Designing a minibinder against a Mediterraneibacter response regulator

The target is a LytR/AlgR family response regulator transcription factor from Mediterraneibacter, possibly a single domain of it: MIYIAICDDNEKTVEILKKKVMEFLKKSNEFADITVYTQSENLQYDIQEGKYYDLILSDIEMPNIDGMNLAAYVKRYLPEVLIIFITSHLKYAVDAFELSIFRYIPKNSIGSRLPQALKDAINMIKIQTDEFYAIKTPTSIE

The starting binder has 73 residues: MEETLEEAKRRLEEKLERLARELSSAARERNGGRFMPPEDILFVLEAAVEEFENAEEYEEMLRRLERVVERYR

Modelled complex:
Amino acid sequence: MIYIAICDDNEKTVEILKKKVMEFLKKSNEFADITVYTQSENLQYDIQEGKYYDLILSDIEMPNIDGMNLAAYVKRYLPEVLIIFITSHLKYAVDAFELSIFRYIPKNSIGSRLPQALKDAINMIKIQTDEFYAIKTPTSIE
Amino acid sequence: MEETLEEAKRRLEEKLERLARELSSAARERNGGRFMPPEDILFVLEAAVEEFENAEEYEEMLRRLERVVERYR
Repeated sequence: MIYIAICDDNEKTVEILKKKVMEFLKKSNEFADITVYTQSENLQYDIQEGKYYDLILSDIEMPNIDGMNLAAYVKRYLPEVLIIFITSHLKYAVDAFELSIFRYIPKNSIGSRLPQALKDAINMIKIQTDEFYAIKTPTSIE
Repeated sequence: MEETLEEAKRRLEEKLERLARELSSAARERNGGRFMPPEDILFVLEAAVEEFENAEEYEEMLRRLERVVERYR
């Protein structure tokens, strides 16, 4: 089961992103649990309380906790999480690279760039899952 | 006469491309491949450059990018 969070303080943007993720999953015969947040502090709280996500799609400029601070916080708790920034604010690109963000998508490019980013993310999540299970099931069990 | 943004973009095009490749390679090696390829880095940076007003902003972006690459090495 793949767990996806979508975080943007604009309700219309969250609905657009959720719809595009659902369309991608259907077309790709993939299954995922999608949770949406319009308040970044609620995502941060859920992760603090042990909620797990494989992939987070987030805006950067949000009230209270911006996406850069959110990403830094989330990566401390979920070091293998893939974060895709989807934002209209490009001035943060170099800062986002420093945080090891998986993808950075301008909001005016969602249609052209999000499908490939999702494909790459899901492939990476599957690779991580296979490597994790291989480590946990060594051949040395007697 | 100060250099225009378009003159800086031409002069530093190869440097930007090299830094994008170096960043992608260094970050992917450190993070088990969980980082964007050079073409995605270039797309984002070139889109950001369209918002710059002068060559100095472009050069500052490249200096910042160099520092980020070094932090991954």

The site centres on target F97, an aromatic side chain surrounded by binder L23 from helix 1, F35 and M36 from the following loop, I41, V44 and L45 from helix 2, and V68 from helix 3. Charged patches accompany this hydrophobic centre: helix 2 meets the target's basic R103 and R113, while helix 3 meets its acidic D95 and E98. Every target residue named here is numbered 80 or above, so lower numbers always belong to the binder.

All structures and outcomes here come from computational prediction, and none from an assay. Each step adds mutations to the template, meaning the best design so far, which is initially the starting binder.

The first step changes the binder's loop with G33L+M36I. The predicted outcome for binding is a decline. L33 reaches target M124 and I127, and I36 still touches F97, but the backbone hydrogen bond from position 36 to target F102 disappears, and binder F35 leaves F97 and S100. Replacing a flexible glycine and adding a beta-branched residue may reshape the loop at a cost the new contacts cannot repay.

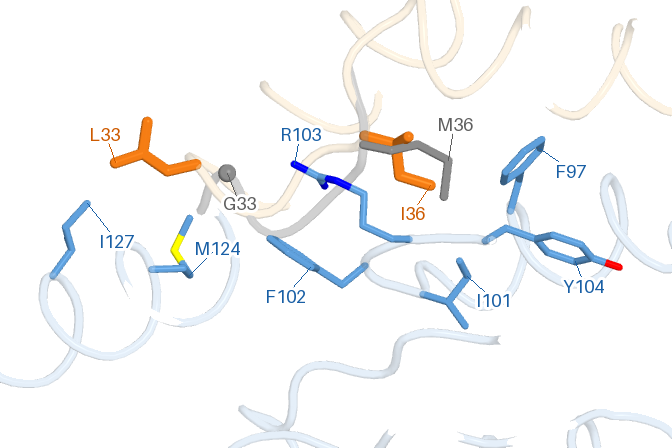
G33L+M36I near target F97, F102, M124 and I127, with old side chains gray, new ones orange and target residues blue. Here and below, any dashes link polar atoms that lie close in one sampled model; only those that persist from model to model count as bonds in the text.

If the binder takes on I41N+E51A, its engagement with the target is predicted to be severely impaired. The variant cannot be placed reliably, so there are no new contacts to read. In the template, I41 lies against target F97, whereas E51 only grazes L90. The likelier cause is therefore the asparagine, since burying an amide without hydrogen-bond partners is expensive.

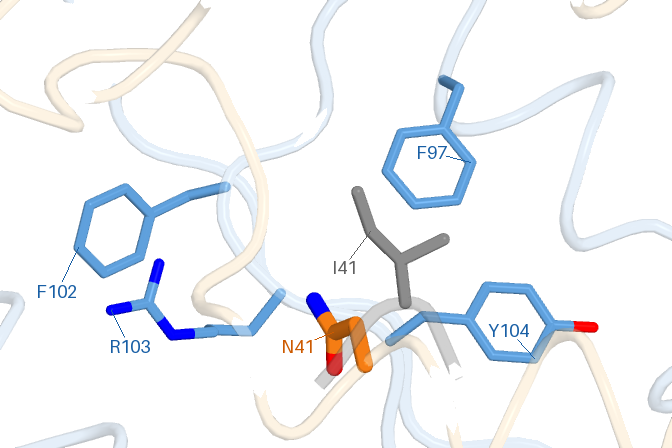
I41N with target F97, F102, R103 and Y104.

With F35W+F43W, the modelled binder appears to hold the target far less tightly. Both tryptophans keep the phenylalanines' partners, and W35 adds target I101 while W43 adds S109. Elsewhere, binder R34 loses target L82. These contacts do not explain so large a drop, although the bigger rings may fit with strain. Touching more of the target is no guarantee of a better design.

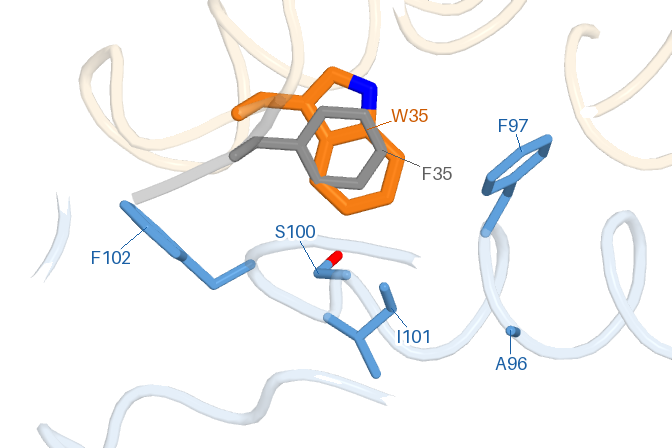
F35W beside target F97, S100 and I101.

Predicted binding strength for the R64K+L65Y variant is much lower than for the template. On helix 3, K64 preserves the contact with target V94 and the salt bridge to D95. Y65 presses against V94 and F97, which leucine only brushed, and binder V44 loses F97. The bulky tyrosine may be crowding the hydrophobic centre, though this step cannot separate the two mutations.

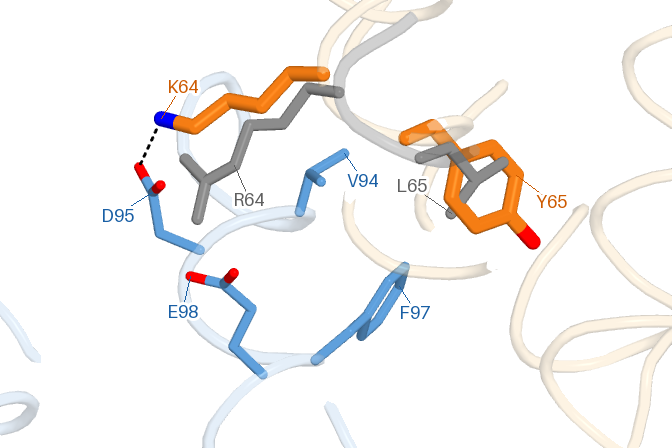
R64K+L65Y facing target V94, D95, F97 and E98.

The next change is M36Q+D40E, and the computed outcome is a steep decline in binding. Q36 stays beside target R103 but gives up both F97 and the backbone hydrogen bond to F102. E40 forms a salt bridge with target R113, where aspartate also paired with R103. A plausible reading is that polar glutamine cannot replace methionine as a flexible, greasy cover for F97.

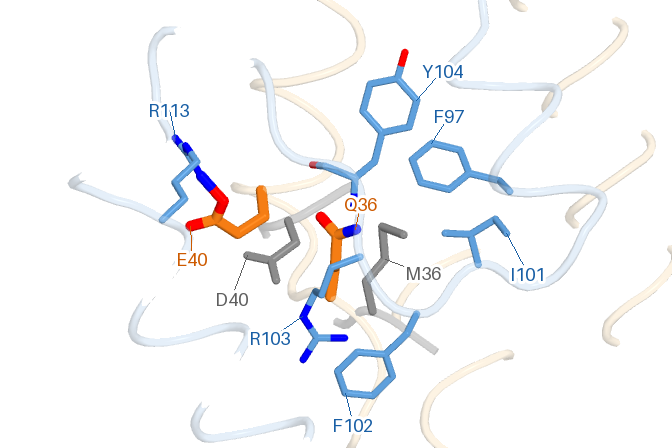
M36Q+D40E among target F97, F102, R103 and R113.

If the binder takes on A47R+R64M, its engagement is expected to be roughly preserved. R47 finds a hydrogen bond to target N108, while M64 keeps the V94 contact but cannot form the salt bridge to D95. The gain and loss may cancel, or both may be small, as is common for polar contacts that compete with water. The template stays as it is.

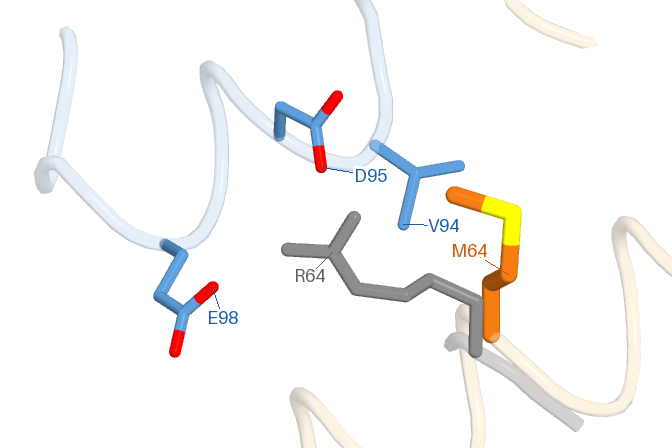
R64M opposite target V94, D95 and E98.

With D40E+R64K, the binder is predicted to hold the target about as tightly as before. Both mutations conserve charge. E40 pairs with target R113 and rests against R103 without the former salt bridge, and K64 keeps V94 and D95. The pair is not adopted, but its tolerance suggests that L65Y and M36Q were the main liabilities in the earlier steps.

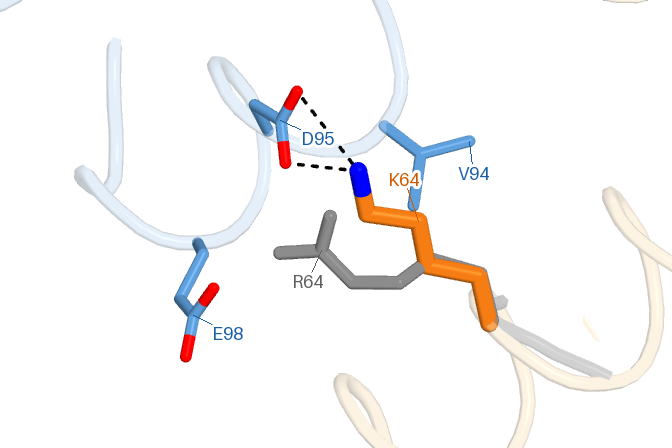
R64K alongside target V94, D95 and E98.

Computed binding strength for the F43N+Y72N variant is lower than for the template. N43 loses the ring's contacts with target P106 and R113, and binder D40 loses its salt bridge to R113 as well. N72 hardly reaches S100 and lacks tyrosine's hydrogen bonds to the target backbone. Asparagine is probably too small and polar to cover one or both of these surfaces.

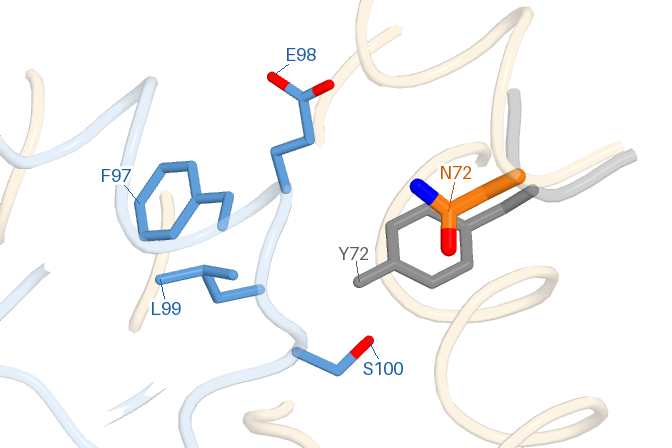
Y72N near target F97, E98, L99 and S100.

Helix 2 next receives I41F+L45V, and the predicted result is a large decline in binding. F41 still meets target F97, but the shorter V45 no longer does. Farther away, binder N31 and F35 lose S100, and binder R28 comes close to the like-charged target R103. Enlarging one central side chain while shrinking another seems to shift how the whole binder sits, even though both remain hydrophobic.

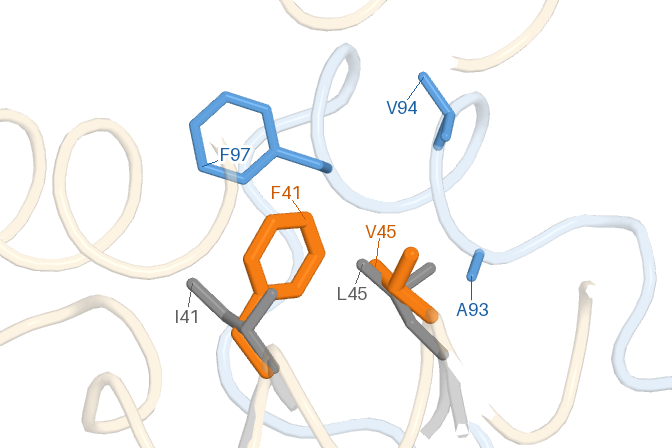
I41F+L45V with target A93, V94 and F97.

Should the binder take on F43W+R64F, its modelled engagement is greatly impaired. W43 touches the same target residues as phenylalanine, P106 and R113. F64 spreads over V94, D95 and E98 but loses the salt bridge. Since that bridge was also absent in the tolerated R64M variant, suspicion falls on placing a rigid ring against acidic residues, or on F43W, now part of two large declines.

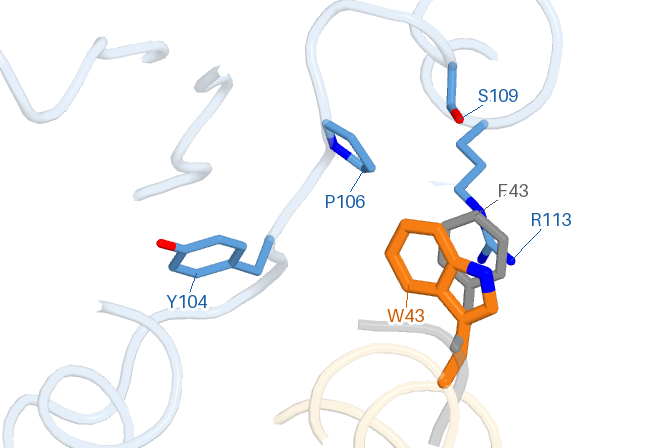
F43W beside target Y104, P106, S109 and R113.

With I41F+A48E, the binder appears in the prediction to bind less tightly. E48 exchanges target L90 for K91 and hydrogen bonds to the backbone of Y92 and A93, while F41 extends to A93 and V94. However, binder V44 loses F97 and N31 again loses S100. Both I41F variants disturb neighbouring contacts, which suggests that the ring is too large for this position.

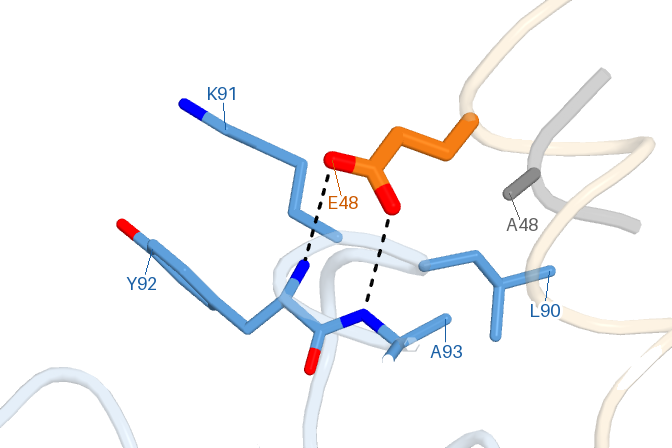
A48E next to target L90, K91, Y92 and A93.

Expected binding strength for the M61R+V68G variant is far below the template's. No dependable arrangement of the complex emerges. M61 had only marginal contact with target V94, but V68 lay against F97 and E98. Glycine removes that side chain and tends to destabilize helices, so it is the more obvious suspect, though the new charge at 61 may contribute.

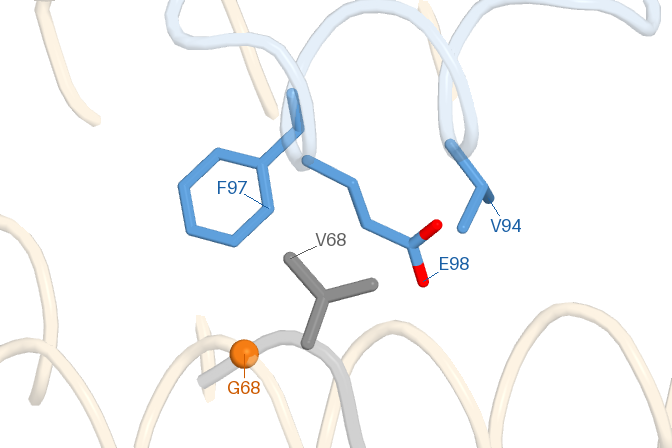
V68G facing target V94, F97 and E98.

The following step introduces F43N+E51L, and predicted binding falls sharply. Here too the binder's position is uncertain. Losing the ring that covered target P106 and R113 probably hurts, as the earlier F43N variant also declined. E51 only skimmed target L90, so its old contacts do not explain why this pair fares so poorly.

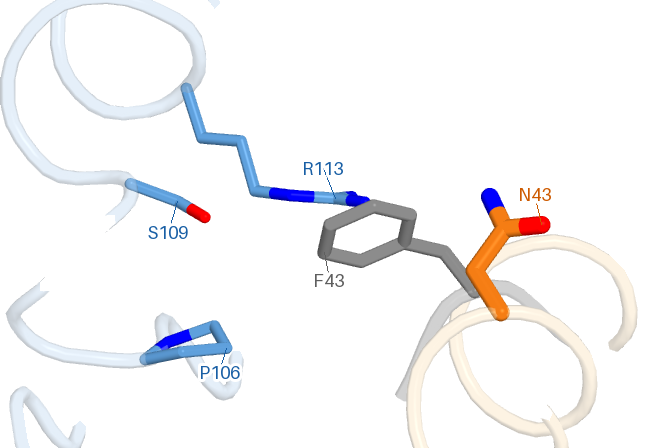
F43N with target P106, S109 and R113.

If the binder takes on R71K+Y72F, its engagement is predicted to be enhanced. K71 retains the salt bridge to target E98. F72, lacking a hydroxyl, gives up the hydrogen bonds to the backbone of F97, E98 and S100, and lies against E98 and S100. Set beside the Y72N variant, this suggests that the ring matters more than its hydrogen bonds, although neither mutation is tested alone. Both are carried forward as the new template.

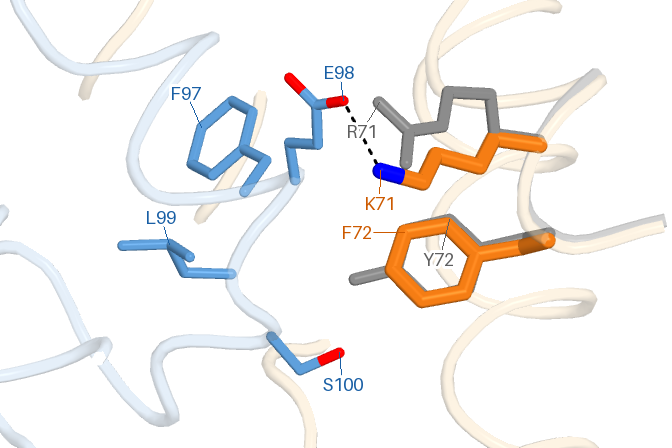
R71K+Y72F near target F97, E98, L99 and S100.

With D40E+A48L added, the modelled binder appears to bind more tightly still. L48 offers target L90 a larger hydrophobic surface than alanine did, and binder E51 now settles against L90 too. E40 again touches R103 and keeps a salt bridge only to R113. Binder M36 loses its backbone hydrogen bond to F102, so that bond seems dispensable. The earlier neutral result with D40E hints that leucine supplies the gain, but does not isolate it. Both mutations join the template.

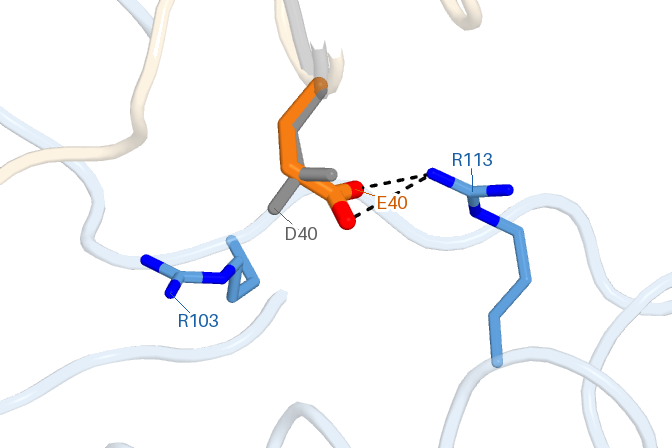
D40E alongside target R103 and R113.

Predicted binding strength for the L23H+P37E variant is much lower than for this updated template. The complex has no trustworthy placement. L23 belonged to the shell around target F97, and the more polar histidine may fit it poorly. P37 scarcely met target R103, but proline restricts the backbone and may help hold the loop in shape. Either change could be responsible.

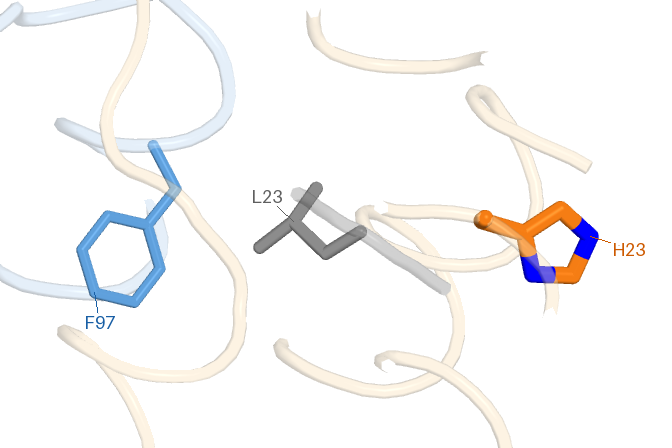
L23H beside target F97, with the variant laid onto the earlier design's pose.

The binder now receives I41L+R64K, and the computed outcome is a large decline in binding. K64 keeps its salt bridge to target D95. L41 touches F97 and adds A93, but binder V44 and L45 both lose F97. Leucine and isoleucine differ only in branching, so the centre seems sensitive to shape as well as hydrophobicity. R64K was tolerated earlier, though on a different template.

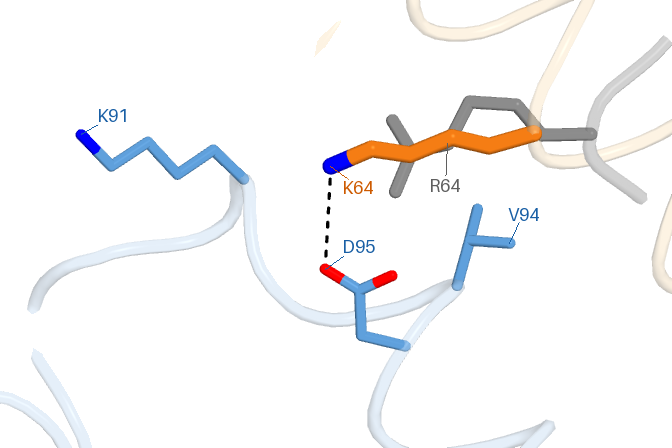
R64K near target K91, V94 and D95.

If the binder takes on E40Q+M61I, its engagement is expected to be impaired. Q40 hydrogen bonds to target R103 but loses the salt bridge to R113, while I61 makes firmer contact with V94. Glutamine has nearly glutamate's shape without its charge, so the likely lesson is that this basic patch prefers an acid. The template is kept.

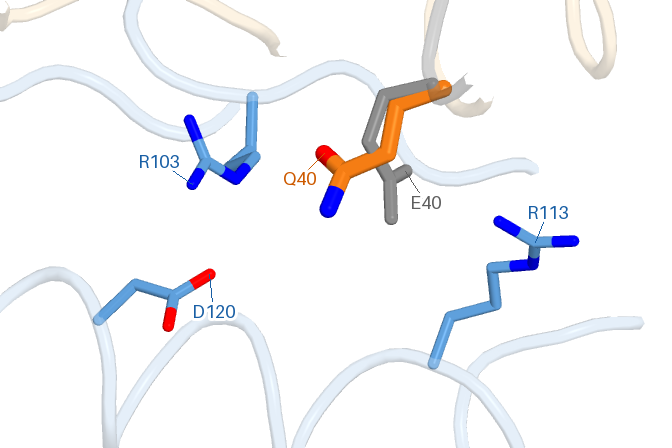
E40Q with target R103, R113 and D120.

The best design overall carries D40E+A48L+R71K+Y72F and is predicted to bind far better than the start: MEETLEEAKRRLEEKLERLARELSSAARERNGGRFMPPEEILFVLEALVEEFENAEEYEEMLRRLERVVEKFR

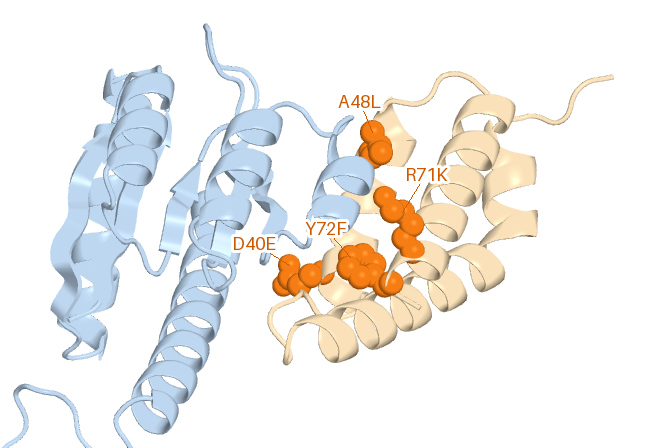
The final complex, with the target pale blue, the binder pale orange and side chains that differ from the start as orange spheres.

The predictions favor, above all, a closely fitted hydrophobic shell around target F97, built from binder L23, F35, M36, I41, V44 and L45, with V68 nearby. Around that shell they favor an acid at 40 facing target R103 and R113, phenylalanine at 43 against P106, and leucine at 48 against L90. On helix 3, the preferred combination is lysine at 71 and phenylalanine at 72 beside target E98. Position 64, opposite V94 and D95, keeps its arginine, although lysine and methionine each appear in a tolerated pair.

The predictions disfavor variants that put polar residues in the shell, change the shape of I41, enlarge F35 or F43 to tryptophan, crowd position 65, strip the side chain from 68 or neutralize position 40. Because the mutations come in pairs, each preference is an inference. Taken together, they suggest keeping the fit around F97 intact and seeking gains at its edges.